# Mutating a minibinder against ParE

The target was the plasmid stabilization system protein ParE, from Burkholderiaceae.

Target sequence: MGQAKLKLLILEEAQEDTKDLCRYILRSFSAETWKQTSAELAVTFGNIRQFPQSGYVPAELSDFGCLNFREALSGRNRAIYGVCDDAIYIHFVTDTRRDLRTLLQKRLLRSRW

Starting binder: MSEAIEKIAKEYIKQFKRAKRRYERKIKKAAGDDDDAREKIRKLYRKMKMSLLILQLEFDPEAYRYAHKNGIDPSSIAGPIDRVKRVVLDLLD

Predicted starting complex, target first:
């Protein structure tokens, strides 16, 4: 195992995804469930850094010819990421059952201006 | 802002416009009064929206990669990212 792992950067919109997931789990389940979920995500991010090419291209994106993103499962969730020169960018953190197309539309309407 | 990030944004805007025109031609070919034609047009419009959203999503890592390589604070590229989102919204309108 090399010592030079790629940096993993969580994009602002994925940070908002994670906050949304946290609020959902606390409302619908428990703080214990959130602690378990966040620990699973941390393991998943570590695995992505170690093996960035191991994820699969999400079917929702490959159907439209987009092969630049990969997904890694984390319990009932998934992280969708892109691998660039010397960094990994986390674009989504979402329940595996949620429709990625709906999430993309929601992001388009979310503005920071 | 960096000229390179603006150049990348311009190339993606060209791709947005090309994708929209391609689907508009398909929609025009599908025109008709029956329920089958209306459903086909609705499906083509949904595919057009998804294609534009995916193109916008592909722009983000390219902009962040440029900022990372050049020591630019990622927060400083929010403007170009928001402008690309605005173009996509206008094209979907």
């Amino acid at each position: 195992m090399g010592q030079a792992k790629l940096k993993l950067l969580i994009l602002e919109e994925a940070q908002e995804d994670t906050k949304d997931l946290c609020r959902y789990i606390l409302r619908s389940f428990s703080a214990e469930t959130w602690k378990q979920t966040s620990a699973e995500l941390a393991v998943t991010f570590g695995n992505i850094r170690q093996f960035p090419q191991s994820g699969y291209v999400p079917a929702e994106l490959s159907d439209f010819g987009c092969l630049n993103f990969r997904e890694a499962l984390s319990g009932r969730n998934r992280a969708i990421y892109g691998v660039c020169d010397d960094a990994i960018y986390i674009h989504f953190v979402t329940d595996t059952r949620r429709d990625l197309r709906t999430l993309l539309q929601k992001r388009l309407l979310r503005s920071r201006w | 802002m960096s000229e390179a990030i603006e150049k990348i944004a311009k190339e993606y805007i060209k791709q947005f416009k090309r994708a929209k025109r391609r689907y508009e031609r398909k929609i025009k070919k599908a025109a008709g009064d029956d329920d089958d034609a209306r459903e086909k047009i609705r499906k083509l419009y949904r595919k057009m929206k998804m294609s534009l959203l995916i193109l916008q999503l592909e722009f983000d890592p390219e902009a962040y990669r440029y900022a990372h390589k050049n020591g630019i604070d990622p927060s400083s590229i929010a403007g170009p990212i928001d402008r690309v989102k605005r173009v996509v919204l206008d094209l979907l309108d």

All structures and binding outcomes here were computed, not measured.

## Round 1: R65->D and L92->Y

Binder R65 in helix 2 became aspartate, and L92 in helix 3 became tyrosine. The starting design had no reliable placement on the target, so neither had assignable contacts. The variant ranked worse. It too lacked a dependable pose, leaving the decline unexplained.

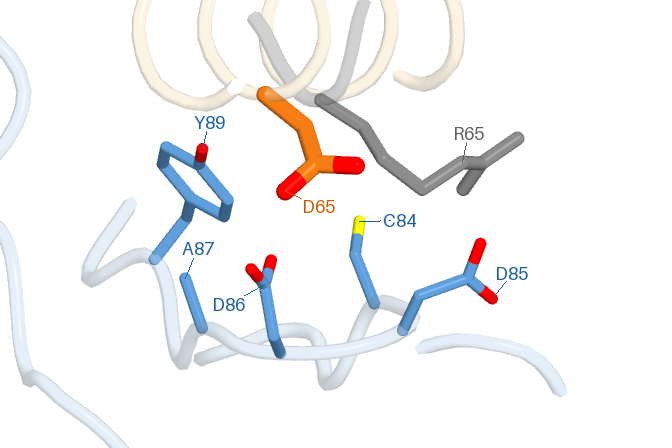
R65->D near target C84, D85, D86 and Y89, with the old side chain gray, the new one orange and target residues blue. The close-ups each come from a single predicted structure, whose polar contacts are dashed; only those that persist from model to model count as bonds in the text.

## Round 2: E58->L and L92->N

Helix 2 of the binder traded acidic E58 for leucine, while helix 3 traded L92 for polar asparagine. Neither original residue had known partners. Computed binding went down, and the model again could not say where the binder sat.

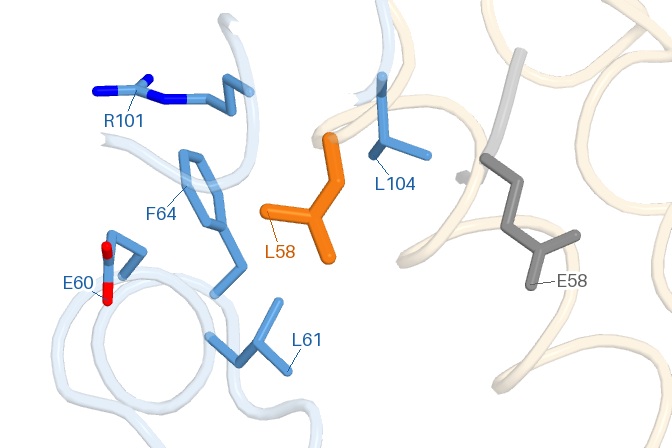
E58->L, with the old binder laid onto the new pose, shown with target E60, L61, F64, R101 and L104.

## Round 3: L53->Y and L57->I

Two leucines of binder helix 2, their contacts undefined, became a larger aromatic residue and a beta-branched isomer. The pair was predicted to impair binding. No trustworthy complex emerged to show whether bulk or branching mattered.

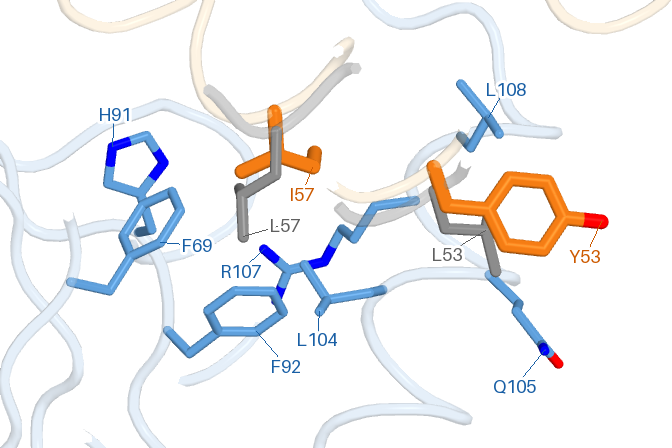
L53->Y and L57->I with target F69, F92, L104, Q105 and L108.

## Round 4: L57->Y and H68->Y

Tyrosines replaced L57 and H68 in helix 2 of the still unplaced binder. This design ranked worse, and its uncertain pose offered no explanation. The starting sequence remained the running best.

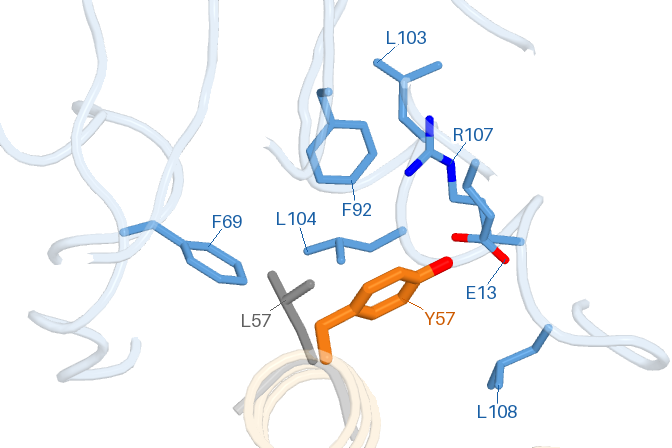
L57->Y with target F69, F92, L104 and L108.

## Round 5: E11->R and D60->T

Two acidic binder residues without assignable contacts were replaced, E11 in helix 1 by arginine and D60 in helix 2 by threonine. Computed binding went up, and both mutations were carried forward.

The binder now had a credible pose, yet neither new residue touched the target consistently. Removing negative charge may have eased the approach to acidic parts of the target, but the contacts did not explain the gain or single out either mutation.

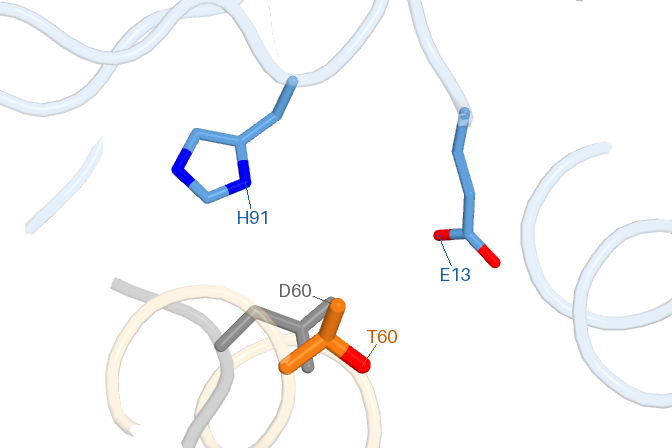
D60->T with target E13 and H91.

## Round 6: K47->F and M50->L

In binder helix 2, K47 became phenylalanine and M50 became leucine. Both had rested against target F64, and the methionine had also reached target E60, R101 and L104. The variant ranked far worse.

It could no longer be placed reliably. Two flexible, unbranched side chains had given way to a ring and a branched chain, which may have fitted poorly around target F64.

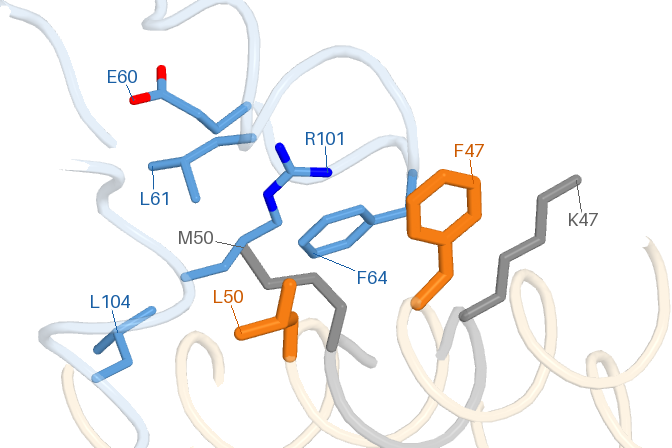
M50->L and K47->F with target E60, F64, R101 and L104.

## Round 7: M50->S and L53->I

Serine replaced binder M50, which lay among target E60, F64, R101 and L104. One helical turn along, isoleucine replaced binder L53, which met target L104, Q105 and L108. Predicted binding declined, and the pose became uncertain. Serine probably left nonpolar surface uncovered, and isoleucine may have fitted differently from leucine, though their effects could not be separated.

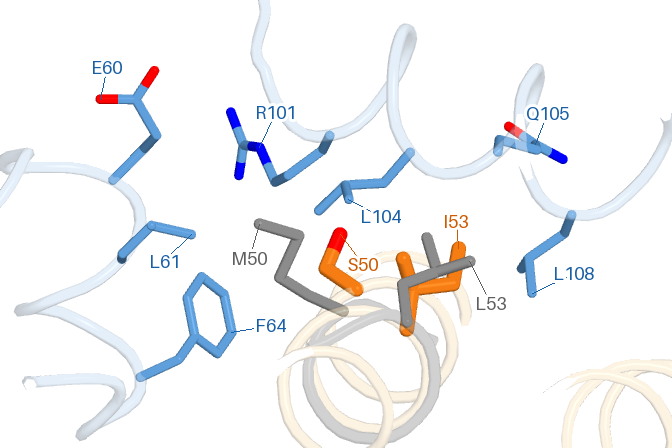
L53->I and M50->S with target F64, R101, L104, Q105 and L108.

## Round 8: K47->R and P74->T

Binder K47, lying against target F64, became arginine. Binder P74, in helix 3 and without a lasting target contact, became threonine. The pair was predicted to improve binding and joined the running best.

Arginine kept the contact with target F64, threonine made none, and binder R65 lost its contact with target D86. A flat guanidinium group can suit an aromatic neighbor, and removing proline may have helped helix 3, but the contacts revealed no clear cause.

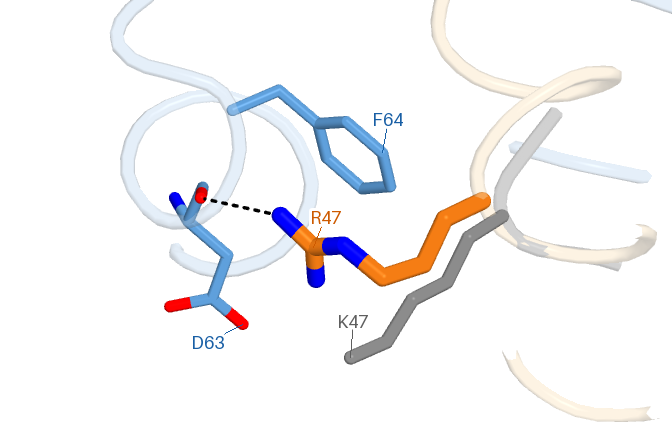
K47->R with target D63 and F64.

## Round 9: M50->L and L92->F

Leucine replaced binder M50, which now touched target F64, R101 and L104. Phenylalanine replaced binder L92, which only grazed target L108. Computed binding fell sharply, and no dependable pose remained.

Both designs containing M50->L had thus fared badly with different accompanying mutations. That suggested a need for methionine's reach and flexibility, although the substitution was never tested alone.

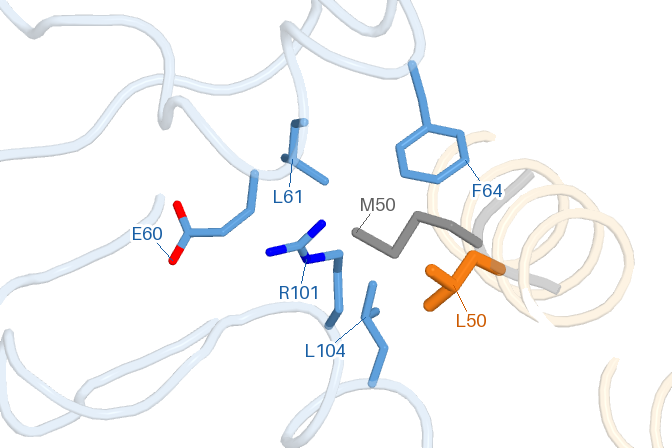
M50->L with target L61, F64, R101 and L104.

## Round 10: I54->T and L57->V

In binder helix 2, I54 became threonine and L57 became valine. The isoleucine had nestled against target L61, F64 and C66, and the leucine against target F69, F92 and L104. The design ranked far worse and lost its defined placement. Both mutations removed hydrocarbon from a largely nonpolar interface, and one added a hydroxyl, so poor filling was a likely cause.

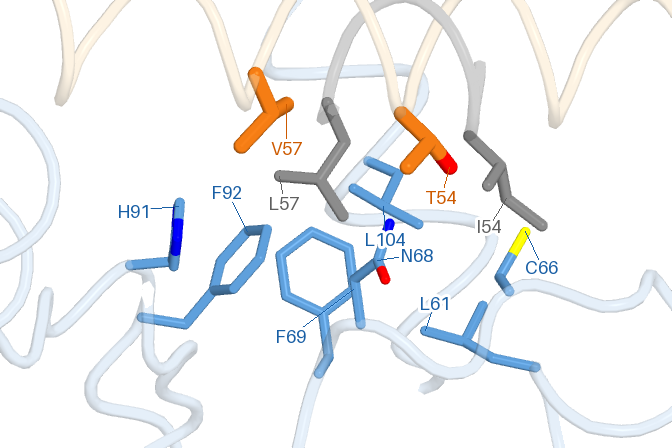
L57->V and I54->T with target L61, C66, F69, F92 and L104.

## Round 11: K7->R and R65->V

Binder K7, a helix 1 residue with no regular target partner, became arginine. Binder R65, which touched target C84, became valine. Together they were predicted to impair binding.

The new arginine found no partner either, while valine touched target C84, D85 and Y89. Those added contacts may have counted for less than the loss of positive charge near the target's acidic D85 and D86 loop.

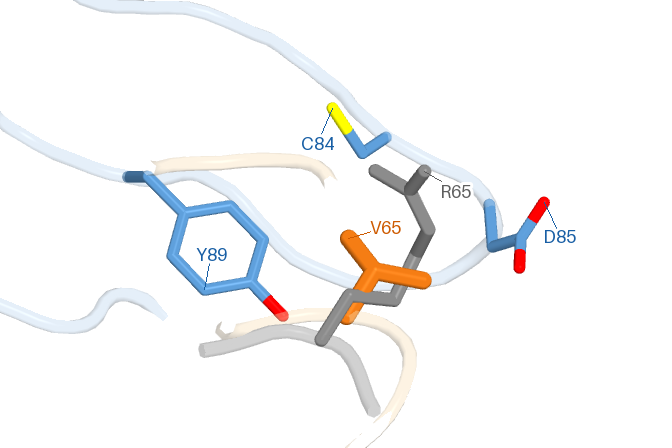
R65->V with target C84, D85 and Y89.

## Round 12: E58->D and K85->V

Binder E58, which lay against target C66 and F69, was shortened to aspartate, and binder K85 in helix 3 became valine. The lysine had formed a salt bridge with target E13, hydrogen-bonded to the backbone of target R107 and touched target L108, while sitting near the like charge of target R112. Computed binding dropped steeply.

The complex was no longer well defined. Valine could supply neither of lysine's polar bonds, a plausible cause, though the shorter acid may also have contributed.

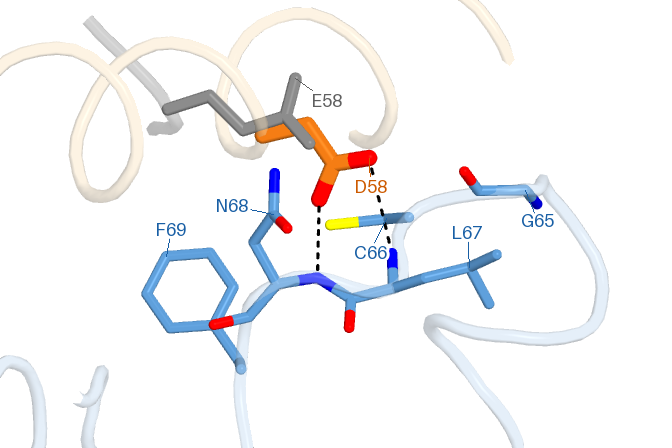
E58->D with target C66, N68 and F69.

## Round 13: K17->E and A78->P

Binder K17 in helix 1, which had no persistent target contact, became glutamate. Binder A78 in helix 3, which touched target W113, became proline. The variant ranked worse, with no reliable pose. Proline may have distorted the helix, or the charge reversal may have been unfavorable.

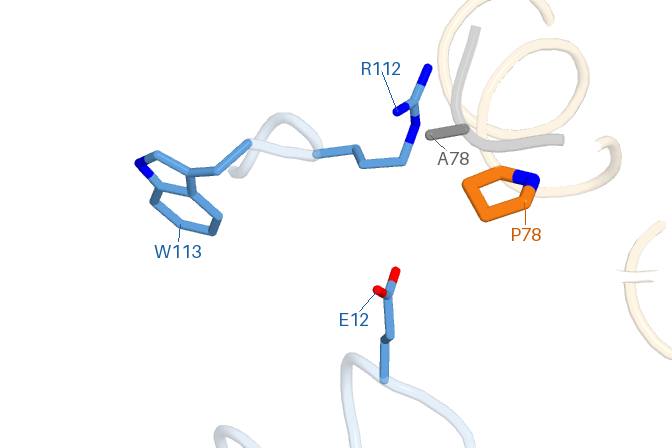
A78->P with target E12, R112 and W113.

## Round 14: R47->T and R65->H

Threonine replaced binder R47, which leaned on target F64, and histidine replaced binder R65 beside target C84. Predicted binding went down.

Threonine had no steady partner, while histidine touched target C84 and D85. Binder K69 lost its salt bridge to target D85, and binder M50 and L89 lost contact with target L104 and L109, respectively. Removing two long, positive side chains apparently loosened the interface beyond the mutated sites.

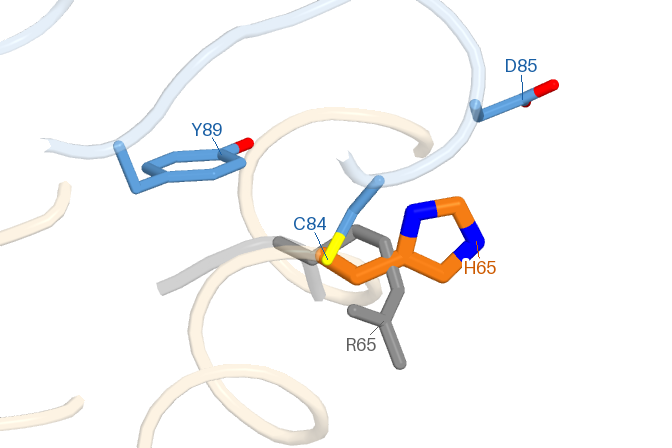
R65->H with target C84, D85 and Y89.

## Round 15: Q56->L and P61->H

In binder helix 2, Q56 became leucine and P61 became histidine. The glutamine had just brushed target L108, and the proline had sat against target F69 and H91. Computed binding rose substantially, and both mutations entered the running best.

Leucine packed against target L108. Histidine retained proline's partners, added target Y89 and hydrogen-bonded to target H91. Binder L57 also reached target H91, and binder R65 gained a salt bridge to target D86 and contact with target Y89, although binder L89 lost target L109. Better nonpolar packing and a polar ring among the target's aromatic residues could both have helped, as could removing a helical proline.

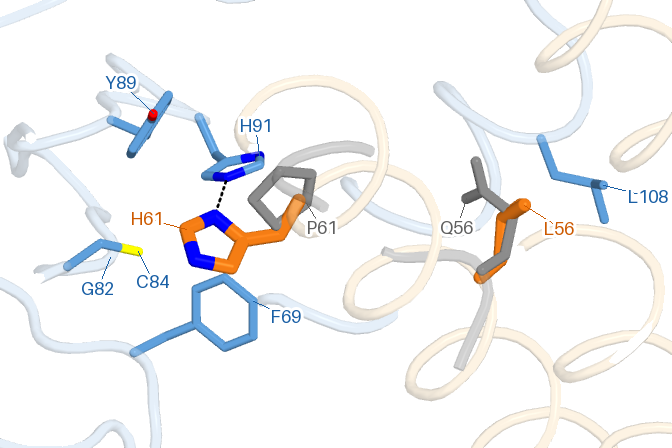
P61->H and Q56->L with target F69, Y89, H91 and L108.

## Round 16: A78->D and R86->P

In binder helix 3, A78 became aspartate and R86 became proline. Neither had a stable target contact in the running best. The design ranked about the same and was not kept.

Aspartate formed a salt bridge with target R112 but also approached acidic target E12, so attraction and repulsion may have offset each other. Proline stayed out of steady contact, and binder I81 gained contact with target R112.

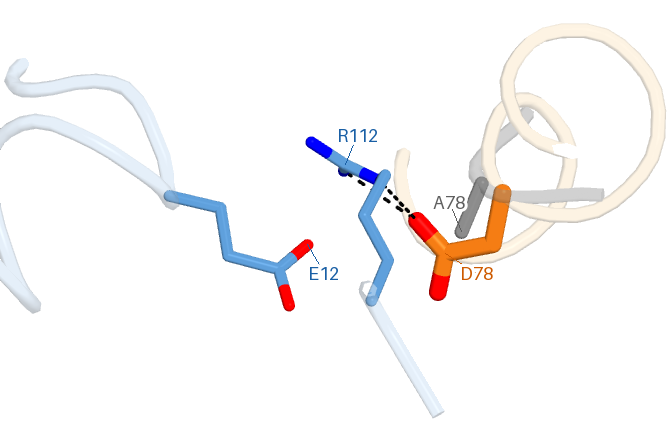
A78->D with target E12 and R112.

## Round 17: K49->L and K85->R

Binder K49, in helix 2 against target Q105, became leucine, and binder K85 became arginine. K85 had paired with target E13, hydrogen-bonded to the target backbone at R107 and R110, and touched target L108. Computed binding was essentially unchanged, so the running best stood.

Leucine still met target Q105. Arginine lost the salt bridge but kept the packing and bonded to the target backbone at L108 and R110, while binder M50 gained target E60. A long hydrogen-bond donor apparently preserved much of lysine's role.

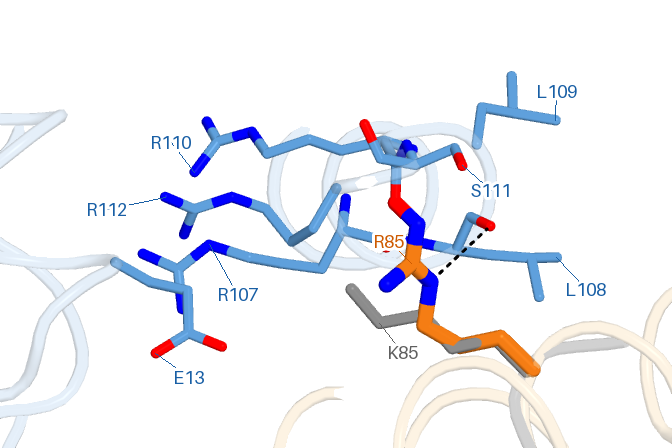
K85->R with target E13, R107, L108 and R110.

## Round 18: S51->N and L89->M

Asparagine replaced binder S51, in helix 2 beside target F64, and methionine replaced binder L89, in helix 3 against target L108. The ranking hardly moved, and neither was retained. Both new residues kept those partners, suggesting some tolerance at these sites. A new hydrogen bond from binder R47 to the backbone of target D63 brought no evident net benefit.

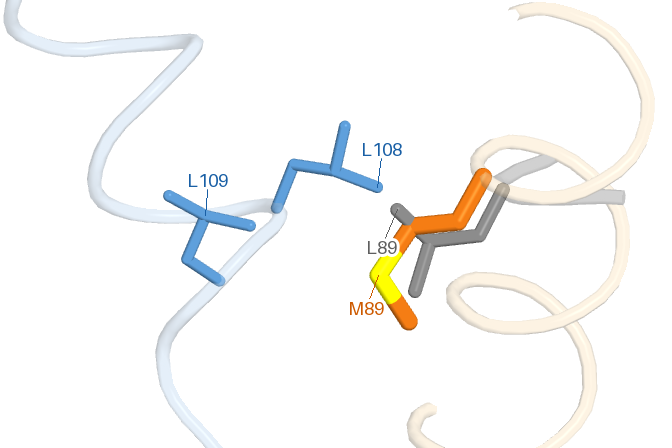
L89->M with target L108 and L109.

## Round 19: R47->M and L56->M

Methionines replaced binder R47 and L56. The arginine had formed a salt bridge with target D63 and touched target F64, while the leucine had rested on target L108. Predicted binding stayed level, and the running best was unchanged.

Binder M47 kept target F64 without the salt bridge, binder M56 only skimmed target L108, and binder L89 regained target L109. The lost interactions were perhaps minor or compensated.

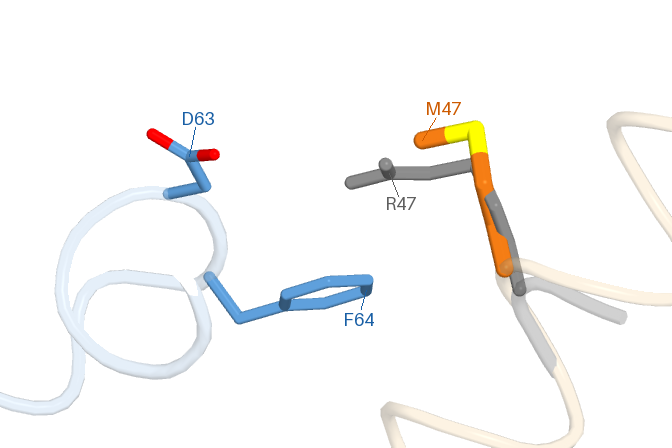
R47->M with target D63 and F64.

## The final design and the target's preferences

The best design came from round 15 and carried E11->R, K47->R, Q56->L, D60->T, P61->H and P74->T. It ranked far better than the start and had a confidently predicted interface.

Final binder: MSEAIEKIAKRYIKQFKRAKRRYERKIKKAAGDDDDAREKIRKLYRRMKMSLLILLLEFTHEAYRYAHKNGIDTSSIAGPIDRVKRVVLDLLD

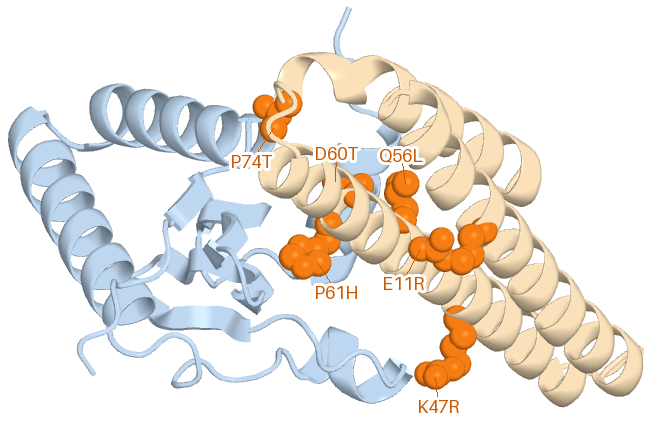
The final complex, with the target pale blue, the binder pale orange and side chains that differ from the start as orange spheres.

The predictions favored a nonpolar face on binder helix 2, where M50, L53, I54, L56 and L57 covered target L61, F64, F69, F92, L104 and L108. Flexible methionine at binder position 50 and full-sized aliphatic residues at 53, 54 and 57 appeared to suit this surface. Histidine at 61, facing target Y89 and H91, was favored together with leucine at 56.

Around this core, the predictions favored long side chains on the binder: arginine or methionine at 47 against target F64, positive residues at 65 and 69 beside target D85 and D86, and lysine or arginine at 85 to hydrogen-bond with the target backbone.

The changes to avoid, judged from paired mutations, were shortening or reshaping the binder's core residues, replacing R65, and combining a shorter acid at 58 with valine at 85. An added contact or salt bridge did not reliably raise computed binding.